# Shaping a nanobody against a YcnI-like protein

The target is a YcnI-like domain-containing protein: MNKYLLSAGAFFIGTSAAFAHITLETQEAPVGSTYKAVLRVPHGCEGKATTAVRVQIPEGAISVKPMPKPGWTLQTKKGRYEKSYQLYGEAVTSGVKEVDWSGGSLPDEFYDEFVFRGTLAADLPAGETLYFPVVQECEGAAERWIEIPAAGQDEDALENPAPGLKLLPKK

The starting binder is a 115-residue nanobody: QVQLQESGGGLVQPGGSLRLSCAASGSILGIILVGWYRQPPGKQREWVATIFGGGTTEYADSVKGRFAISRDNAKNTVYLQMNDLKPEDTAVYYCNAVGNTASSWGQGTQVTVSS

Computed backbone of the complex, before any changes:
Amino acid sequence: MNKYLLSAGAFFIGTSAAFAHITLETQEAPVGSTYKAVLRVPHGCEGKATTAVRVQIPEGAISVKPMPKPGWTLQTKKGRYEKSYQLYGEAVTSGVKEVDWSGGSLPDEFYDEFVFRGTLAADLPAGETLYFPVVQECEGAAERWIEIPAAGQDEDALENPAPGLKLLPKK
Amino acid sequence: QVQLQESGGGLVQPGGSLRLSCAASGSILGIILVGWYRQPPGKQREWVATIFGGGTTEYADSVKGRFAISRDNAKNTVYLQMNDLKPEDTAVYYCNAVGNTASSWGQGTQVTVSS
């Protein structure tokens, strides 16, 4: 809850926002690399336990395999990619587009992580940030980490930013 | 870069219906989700509905059961069907397309619900 905590002044920046957000543990990676995405969930919604974490997989994050989590049901939605990607000499044209962990209970007072692995396509734009929108469901409430800055917009001004991964040049 | 154009706004009486359209053109690769937002007179912009790439939809509590978001991929268009409109639904409605690395906003379409 960062409402009136942000009323302390015109430049009240960062007092509670980083604690509230779902974020990636490793926030940068080279294009063309294998990436282990660890989504950090620091609390629930309005004090209620988290019961689902749903992740949108951006174009160019390919060959995604999510990690099963004890006590949670793991489901995926697969689909065709917009482009054909080359991985180890093979064309990759479809895969996981959404990852859903549901049916569990992560109390607001506890921390946990939700993990998937994939490959960052080599032709992703190095120097930019790749975003993974997340919907966090709680009993009777939700937090939607789905905001992405428009061109020139300060990411720190977003109330509910999507987790971001800075793309580095290929090694 | 994607360009978005909203249409379908207008003046309607309470209880009426409108369908808004958000047509995407230009470089539309990598769009992960499309959302509708609205800005009531004198208030801040607020979230209304989202459709994700896999077809899942979500709605603000104030519009659940009255509004429906949908997508026509062949036309690169997202719709917001608004039924049982109320005076408090009066606002400028914006669509927002969220891509891999940046988002884009339309210019907005006015919806006025008045008797």
């Amino acid at each position: 809850m960062n409402k009136y905590l942000l009323s302390a002044g015109a430049f009240f920046i960062g007092t509670s926002a980083a604690f509230a957000h779902i974020t990636l543990e490793t926030q940068e990676a080279p294009v063309g690399s294998t990436y282990k995405a660890v989504l950090r969930v620091p609390h629930g919604c309005e004090g209620k336990a988290t019961t689902a974490v749903r992740v949108q997989i951006p174009e160019g994050a390919i060959s995604v395999k999510p990690m099963p989590k004890p006590g949670w049901t793991l489901q995926t939605k697969k689909g065709r990619y917009e482009k054909s990607y080359q991985l180890y000499g093979e064309a990759v044209t479809s895969g996981v587009k959404e990852v859903d962990w549901s049916g569990g209970s992560l109390p607001d007072e506890f921390y946990d992580e939700f993990v998937f692995r994939g490959t960052l396509a080599a032709d992703l734009p190095a120097g930019e940030t790749l975003y993974f929108p997340v919907v966090q469901e709680c009993e009777g409430a939700a937090e939607r980490w789905i905001e992405i800055p428009a061109a020139g917009q300060d990411e720190d001004a977003l109330e509910n930013p999507a987790p971001g991964l800075k793309l580095l040049p290929k090694k | 870069q994607v360009q978005l154009q909203e249409s379908g706004g207008g003046l309607v009486q309470p209880g009426g219906s409108l369908r808004l359209s958000c047509a995407a053109s230009g470089s539309i690769l990598g769009i992960i989700l499309v959302g509708w937002y609205r800005q009531p007179p004198g208030k801040q912009r607020e979230w209304v509905a989202t459709i994700f790439g896999g077809g899942t939809t979500e709605y603000a509590d104030s519009v659940k059961g009255r509004f429906a978001i949908s997508r026509d991929n062949a036309k690169n268009t997202v719709y917001l069907q608004m039924n049982d409109l109320k005076p408090e639904d009066t606002a400028v409605y914006y669509c927002n397309a969220v891509g891999n690395t940046a988002s884009s906003w339309g210019q907005g379409t006015q919806v006025t619900v008045s008797s």

The site spans several target strands and neighboring loops. It includes nonpolar side chains such as P58, P133, V135, I146 and I148, along with polar and charged ones such as R54, Q56, E82, E98 and R144. The nanobody meets it with all three binding loops (CDR1 to CDR3) and some framework.

All structures and changes in binding here come from computation, not experiment. Numbering runs sequentially along each chain, without an antibody scheme. Each design edits the best binder so far, called the template.

## Across the three loops

Binder L29 rests against target E82, and binder V98 against target I148. Does L29->H with V98->L hurt or help binding? It is predicted to hurt. H29 keeps its contact and L98 adds target Y131, but binder S103 loses its backbone hydrogen bond to target P149. The larger leucine may displace CDR3, though neither edit is tested alone.

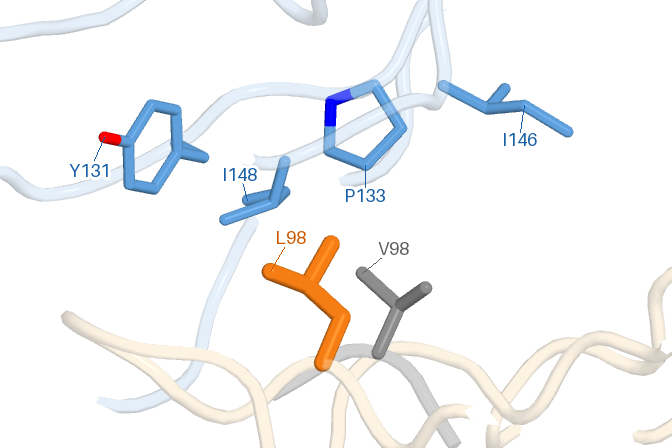
V98->L near target Y131, I146 and I148, with the old side chain gray, the new one orange and target residues blue. These views use one predicted model apiece and draw its polar contacts as dashes; only those that persist from model to model count as bonds in the text.

In CDR2, F52 lies against target Q56, V135 and I146. Does F52->N weaken the interaction? Yes, the predicted interaction is far weaker, and no reliable bound arrangement emerges. A small polar amide probably cannot replace the ring's cover over this largely nonpolar patch.

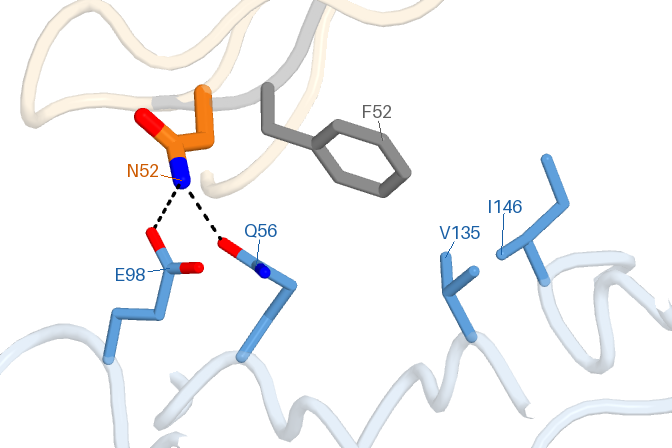
F52->N beside target Q56, V135 and I146.

Binder E58 forms salt bridges with target R54 and R144, while binder N100 touches target L130 and hydrogen-bonds to the target backbone at E59 and Y131. How does E58->Y with N100->F compare with the template? It probably falls far short. The binder cannot be placed with confidence. Losing the charge, the amide or both could be responsible.

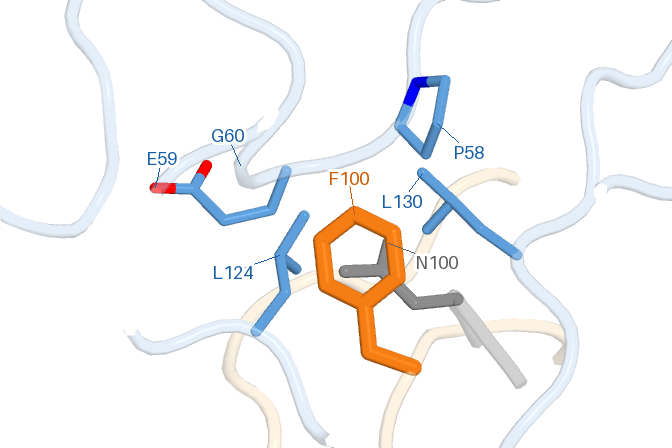
N100->F laid onto the earlier design's pose, near target P58, E59 and L130.

In CDR3, S103 touches target I148 and hydrogen-bonds to the target backbone at I148 and P149. Does S103->G help or hurt? Neither, by prediction, so the template stays. Glycine only grazes those residues, and CDR1 loses its hold on target E82, suggesting these contacts are dispensable here.

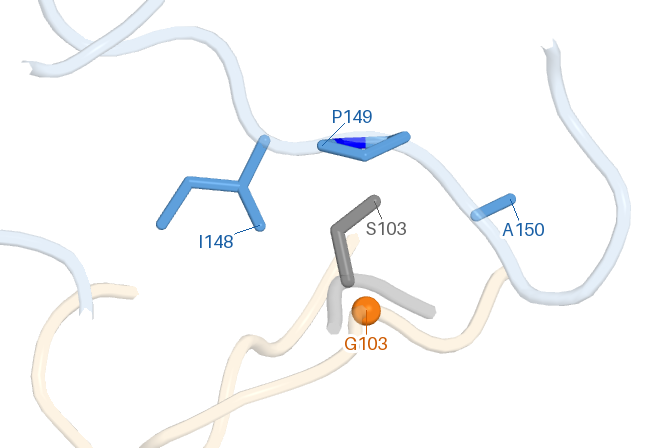
S103->G beside target I148, P149 and A150.

## CDR1 and its neighbors

Binder I32 sits against target Q56, P58 and P133, and binder G53 brushes target Q56. Does I32->Y with G53->L weaken the interaction? Yes, the model says it does. Y32 gains a hydrogen bond to the backbone of target Y131, but binder N100 loses its own, and L53 finds little to touch. The tyrosine may be competing with CDR3 for space.

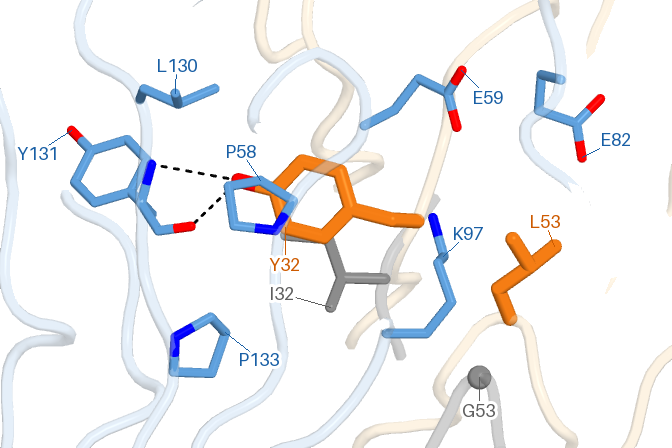
I32->Y and G53->L among target P58, K97, Y131 and P133.

The backbone of binder G30 hydrogen-bonds to target E82, and binder T50 leans on target I146. How does G30->S with T50->V fare against the template? It probably matches it and is not kept. The bond to E82 disappears, while valine, similar to threonine in shape, preserves the I146 contact.

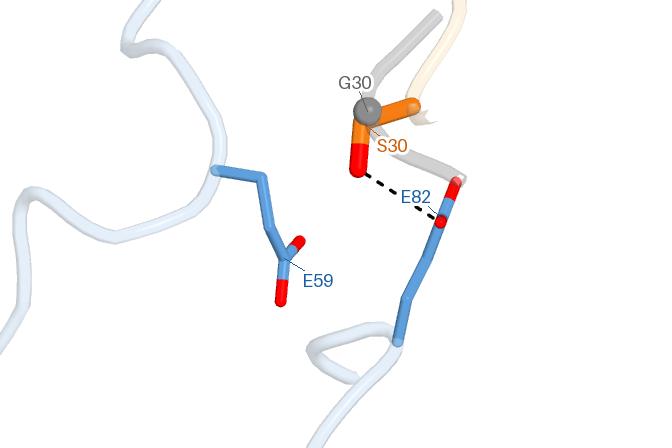
G30->S near target E59 and E82.

Binder L29 touches target E82, binder F52 covers the patch around target V135, and binder S103 holds target I148 and P149. Do L29->I, F52->W and S103->D together hurt or help? They are predicted to hurt badly, leaving no dependable model of the complex. Tryptophan may be too bulky, or aspartate poorly suited to the nearby backbone carbonyls.

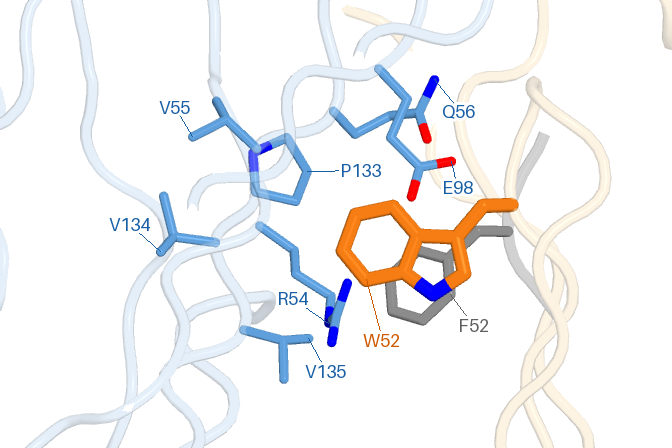
F52->W among target R54, Q56, P133 and V135.

Binder I31 only skims target E82, as binder A102 does target I148 and P149. Does I31->L with A102->T weaken the interaction? No, the predicted interaction tightens, and this becomes the template. T102 hydrogen-bonds to the backbone of target P149. L31 makes no lasting contact, although binder L29 now reaches target Y81. The new hydroxyl is a plausible contributor, but a shift in CDR1 could also matter.

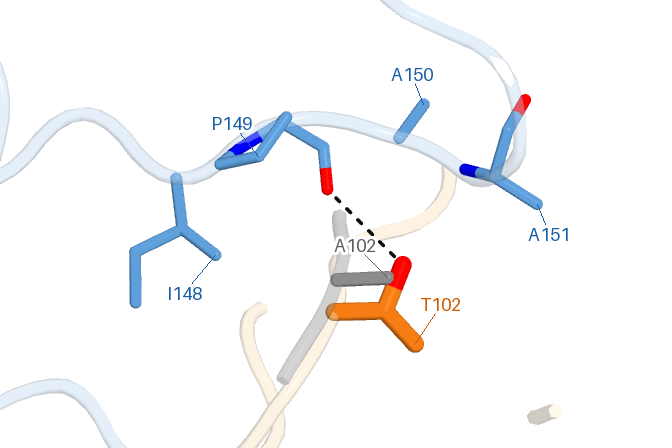
A102->T beside target I148, P149, A150 and A151.

## CDR2 and the target's strands

Binder G54 sits just within reach of target Q56, K77 and E98. Does G54->T hurt or help? It helps in the prediction and joins the template. T54 nestles against target K97 and E98 and hydrogen-bonds to E98, while binder W47 and T50 gain packing against target I146. Threonine seems to fill unused space with a group suited to its polar surroundings.

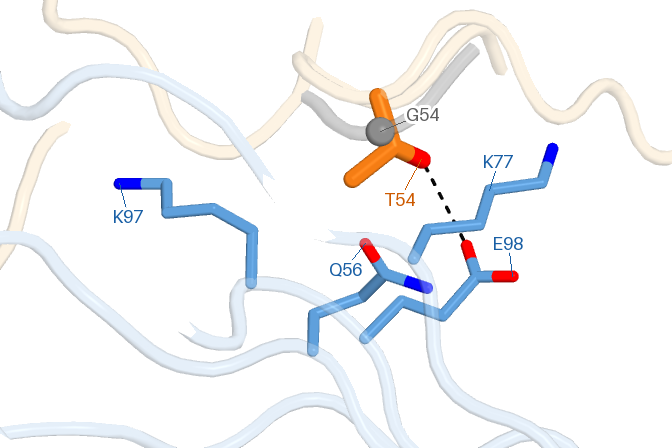
G54->T among target Q56, K77, K97 and E98.

Binder T50 touches target I146, and binder Y59 grazes target R144. Binder N100 fits against target P58, E59 and L130 while bonding to the backbone there. Do T50->E, Y59->W and N100->S weaken the interaction? Yes, the computed loss is large. E50 gains a salt bridge to target R144, but gives up I146, and W59 finds no stable partner. S100 keeps the hydrogen bonds without the packing. Polar contacts apparently do not make up for the lost fit.

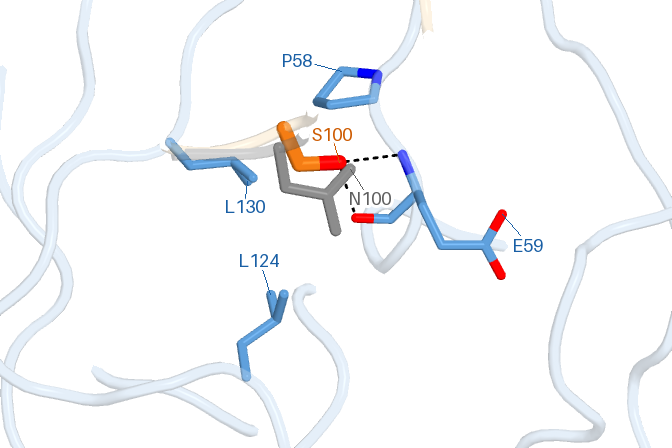
N100->S near target P58, E59, L124 and L130.

## CDR3 and the target's loops

Binder N100 bonds to the target backbone at E59 and Y131, and binder S103 does so from I148 to A150. How does N100->Y with S103->M compare with the template? It probably does far worse. Y100 hydrogen-bonds to target K97, and M103 lies against target E147 and I148, but the backbone bonds at both positions vanish. Larger side chains may hold CDR3 too far from the target's main chain.

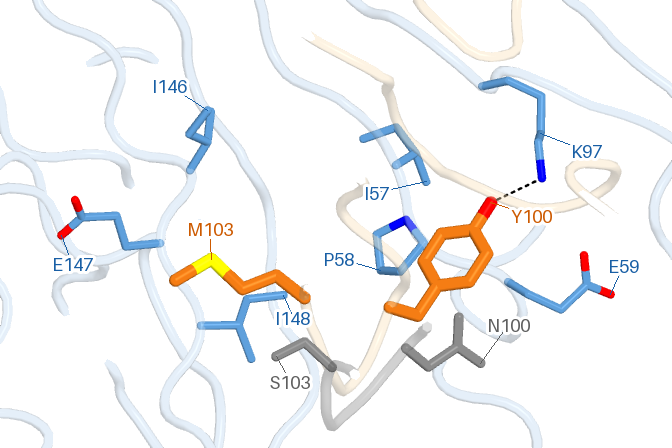
N100->Y and S103->M near target P58, E59, K97, E147 and I148.

Over in CDR1, L29 now has only a glancing contact with target loop residue E82. Does L29->V help or hurt? Neither is expected, and the template stands. Valine is just as loosely engaged, which fits a peripheral position.

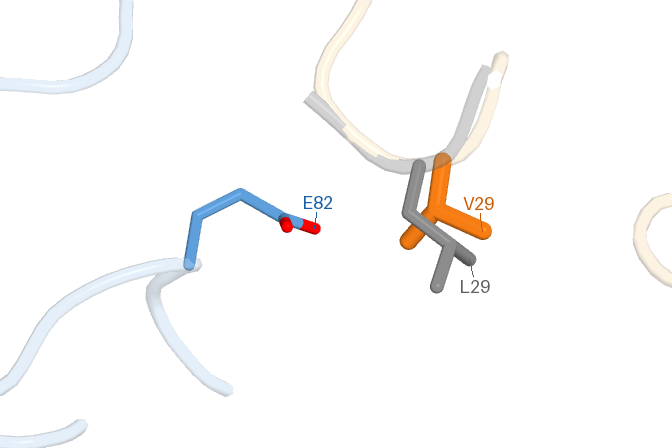
L29->V beside target E82.

Binder G53 has no consistent partner, binder V98 touches target I148, and binder S103 bonds to that same loop's backbone. Do G53->Q, V98->A and S103->A weaken the interaction? No, the modelled interaction strengthens, and all three enter the template. Q53 hydrogen-bonds to target Q56 and to the target backbone at I57 and K97. Both alanines contact I148, and A103 retains the backbone bond to target P149. Glutamine's new network is an appealing explanation, though its share cannot be separated from the alanines'.

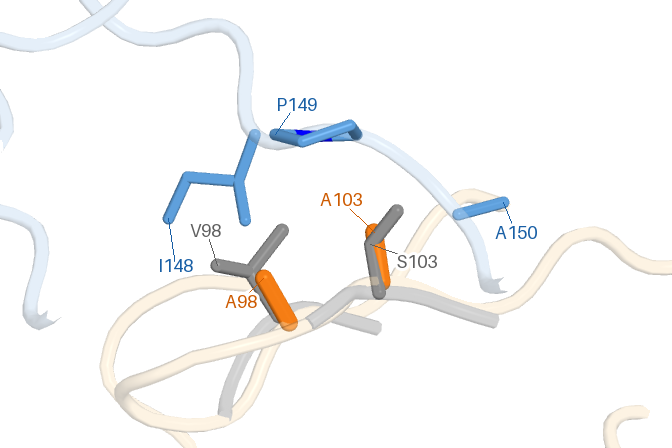
S103->A and V98->A beside target I148, P149 and A150.

Binder G30 brushes target E82, and binder F52 covers target Q56, V135 and I146. Binder A103 holds target I148 and P149. How do G30->R, F52->S and A103->G measure up to the template? They probably underperform it by a wide margin. R30 and S52 make only faint contacts, and G103 keeps just its backbone bond. Lost nonpolar packing is the likely cause, echoing F52->N.

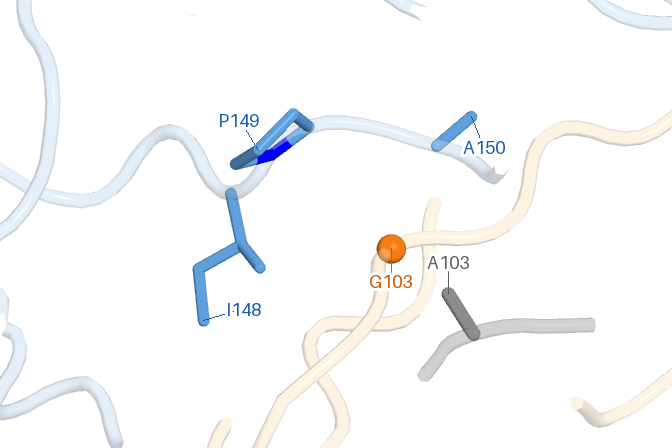
A103->G beside target I148, P149 and A150.

## Around CDR2 and the rim

Binder F52 covers the patch around target V135, and binder T56 hydrogen-bonds to target K77 and E98. Does F52->L with T56->L hurt or help? Neither, according to the prediction, so the pair is not adopted. L52 retains only target Q56, while L56 meets target R54, which loses its salt bridge to binder E58. Leucine may supply enough nonpolar bulk at 52, but the contacts do not fully explain the tie.

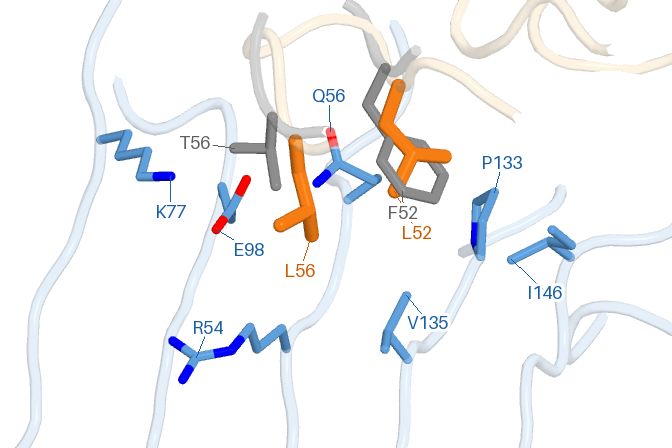
F52->L and T56->L among target R54, Q56, K77, E98 and V135.

Binder T54 contacts target K77, K97 and E98, and binder T102 bonds to the target backbone at P149 and A151. Does T54->R with T102->L weaken the interaction? No, predicted binding is essentially unchanged, and the template keeps both threonines. The arginine still touches both lysines and bonds to the backbone of target K78, while the leucine rests on target A150 and A151. New contacts seem to offset those lost.

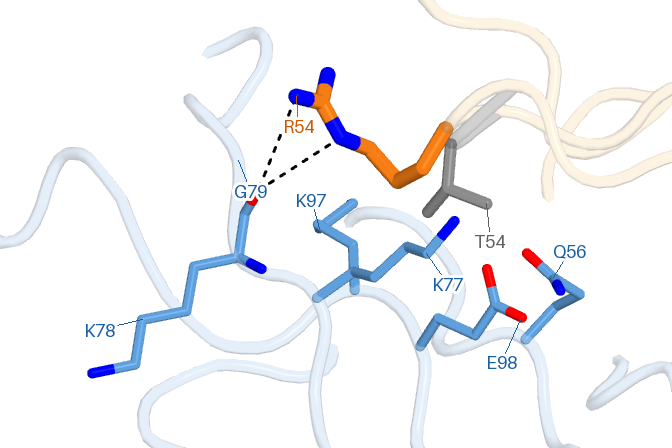
T54->R near target K77, K78, K97 and E98.

Binder F52 lies over target V135 and I146, binder Q53 bonds to target Q56, I57 and K97, and binder N100 engages target P58, E59, L130 and Y131. How do F52->S, Q53->L and N100->G compare with the template? They probably underperform it. S52 hydrogen-bonds to target Q56, but L53 loses the glutamine's network and G100 keeps only the bond to target Y131. Any of these losses could contribute.

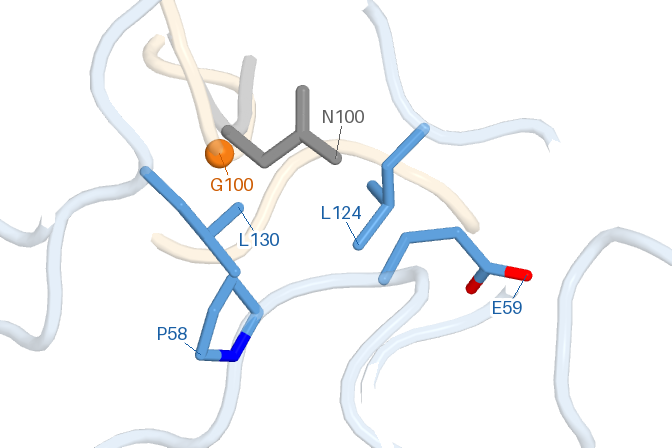
N100->G near target P58, E59, L124 and L130.

Binder L29 skims target E82, binder I32 touches target Q56, P58 and P133, and binder T56 bonds to target K77 and E98. Do L29->S, I32->L and T56->S help or hurt? The prediction is neither, leaving the template in place. S29 gains a hydrogen bond to E82, L32 still meets both prolines, and S56 keeps the threonine's bonds. The edits at 32 and 56 likely preserve the chemistry that matters.

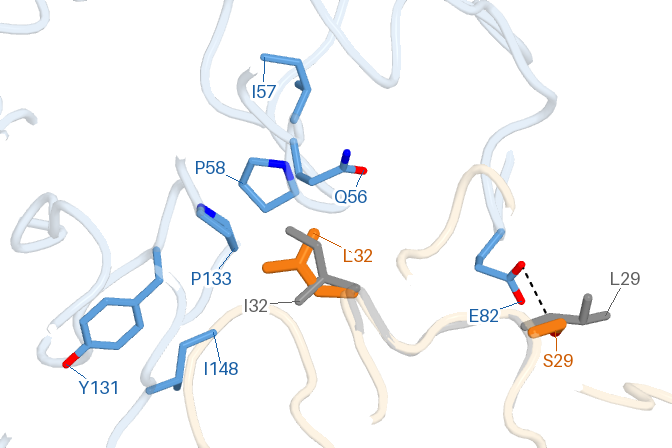
I32->L and L29->S near target Q56, P58, E82 and P133.

## The whole interface

The best design overall carries I31->L, G53->Q, G54->T, V98->A, A102->T and S103->A. It is predicted to bind far better than the starting nanobody, with a confidently modelled interface.

Its sequence is: QVQLQESGGGLVQPGGSLRLSCAASGSILGLILVGWYRQPPGKQREWVATIFQTGTTEYADSVKGRFAISRDNAKNTVYLQMNDLKPEDTAVYYCNAAGNTTASWGQGTQVTVSS

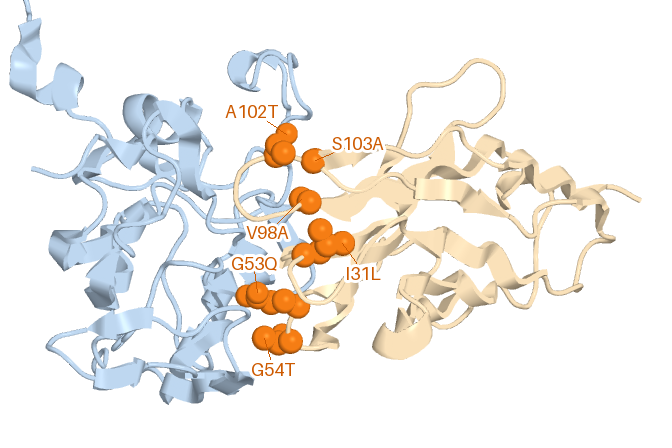
The final complex, with the target pale blue, the binder pale orange and side chains that differ from the start as orange spheres.

The predictions favor a nonpolar center. Binder I32 and L33 cover target P133, while binder L33, W47, T50 and F52 gather around target I146. Position 52 appears to need a hydrophobic side chain of moderate size: phenylalanine serves, and leucine is tolerated alongside T56->L. Asparagine alone is very costly, and designs containing serine or tryptophan there also lose ground.

Around that center, the predictions favor polar groups that reach the target. In CDR2, threonine at 54 beats glycine, the only gain traced to a single edit. The best design also has glutamine at 53 bonding to the target backbone, and glutamate at 58 pairing with target R54 and R144.

In CDR3, they favor compact residues that stay close to the target's main chain: asparagine at 100, threonine at 102 (with leucine tolerated in one pairing), and small side chains at 98 and 103. Every design that replaces N100 fares worse, although each carries other edits too. Binder positions 29 and 30 seem to offer little. On these predictions, the things to avoid are small polar residues at 52, replacing N100, and added bulk at 32, 98 or 103.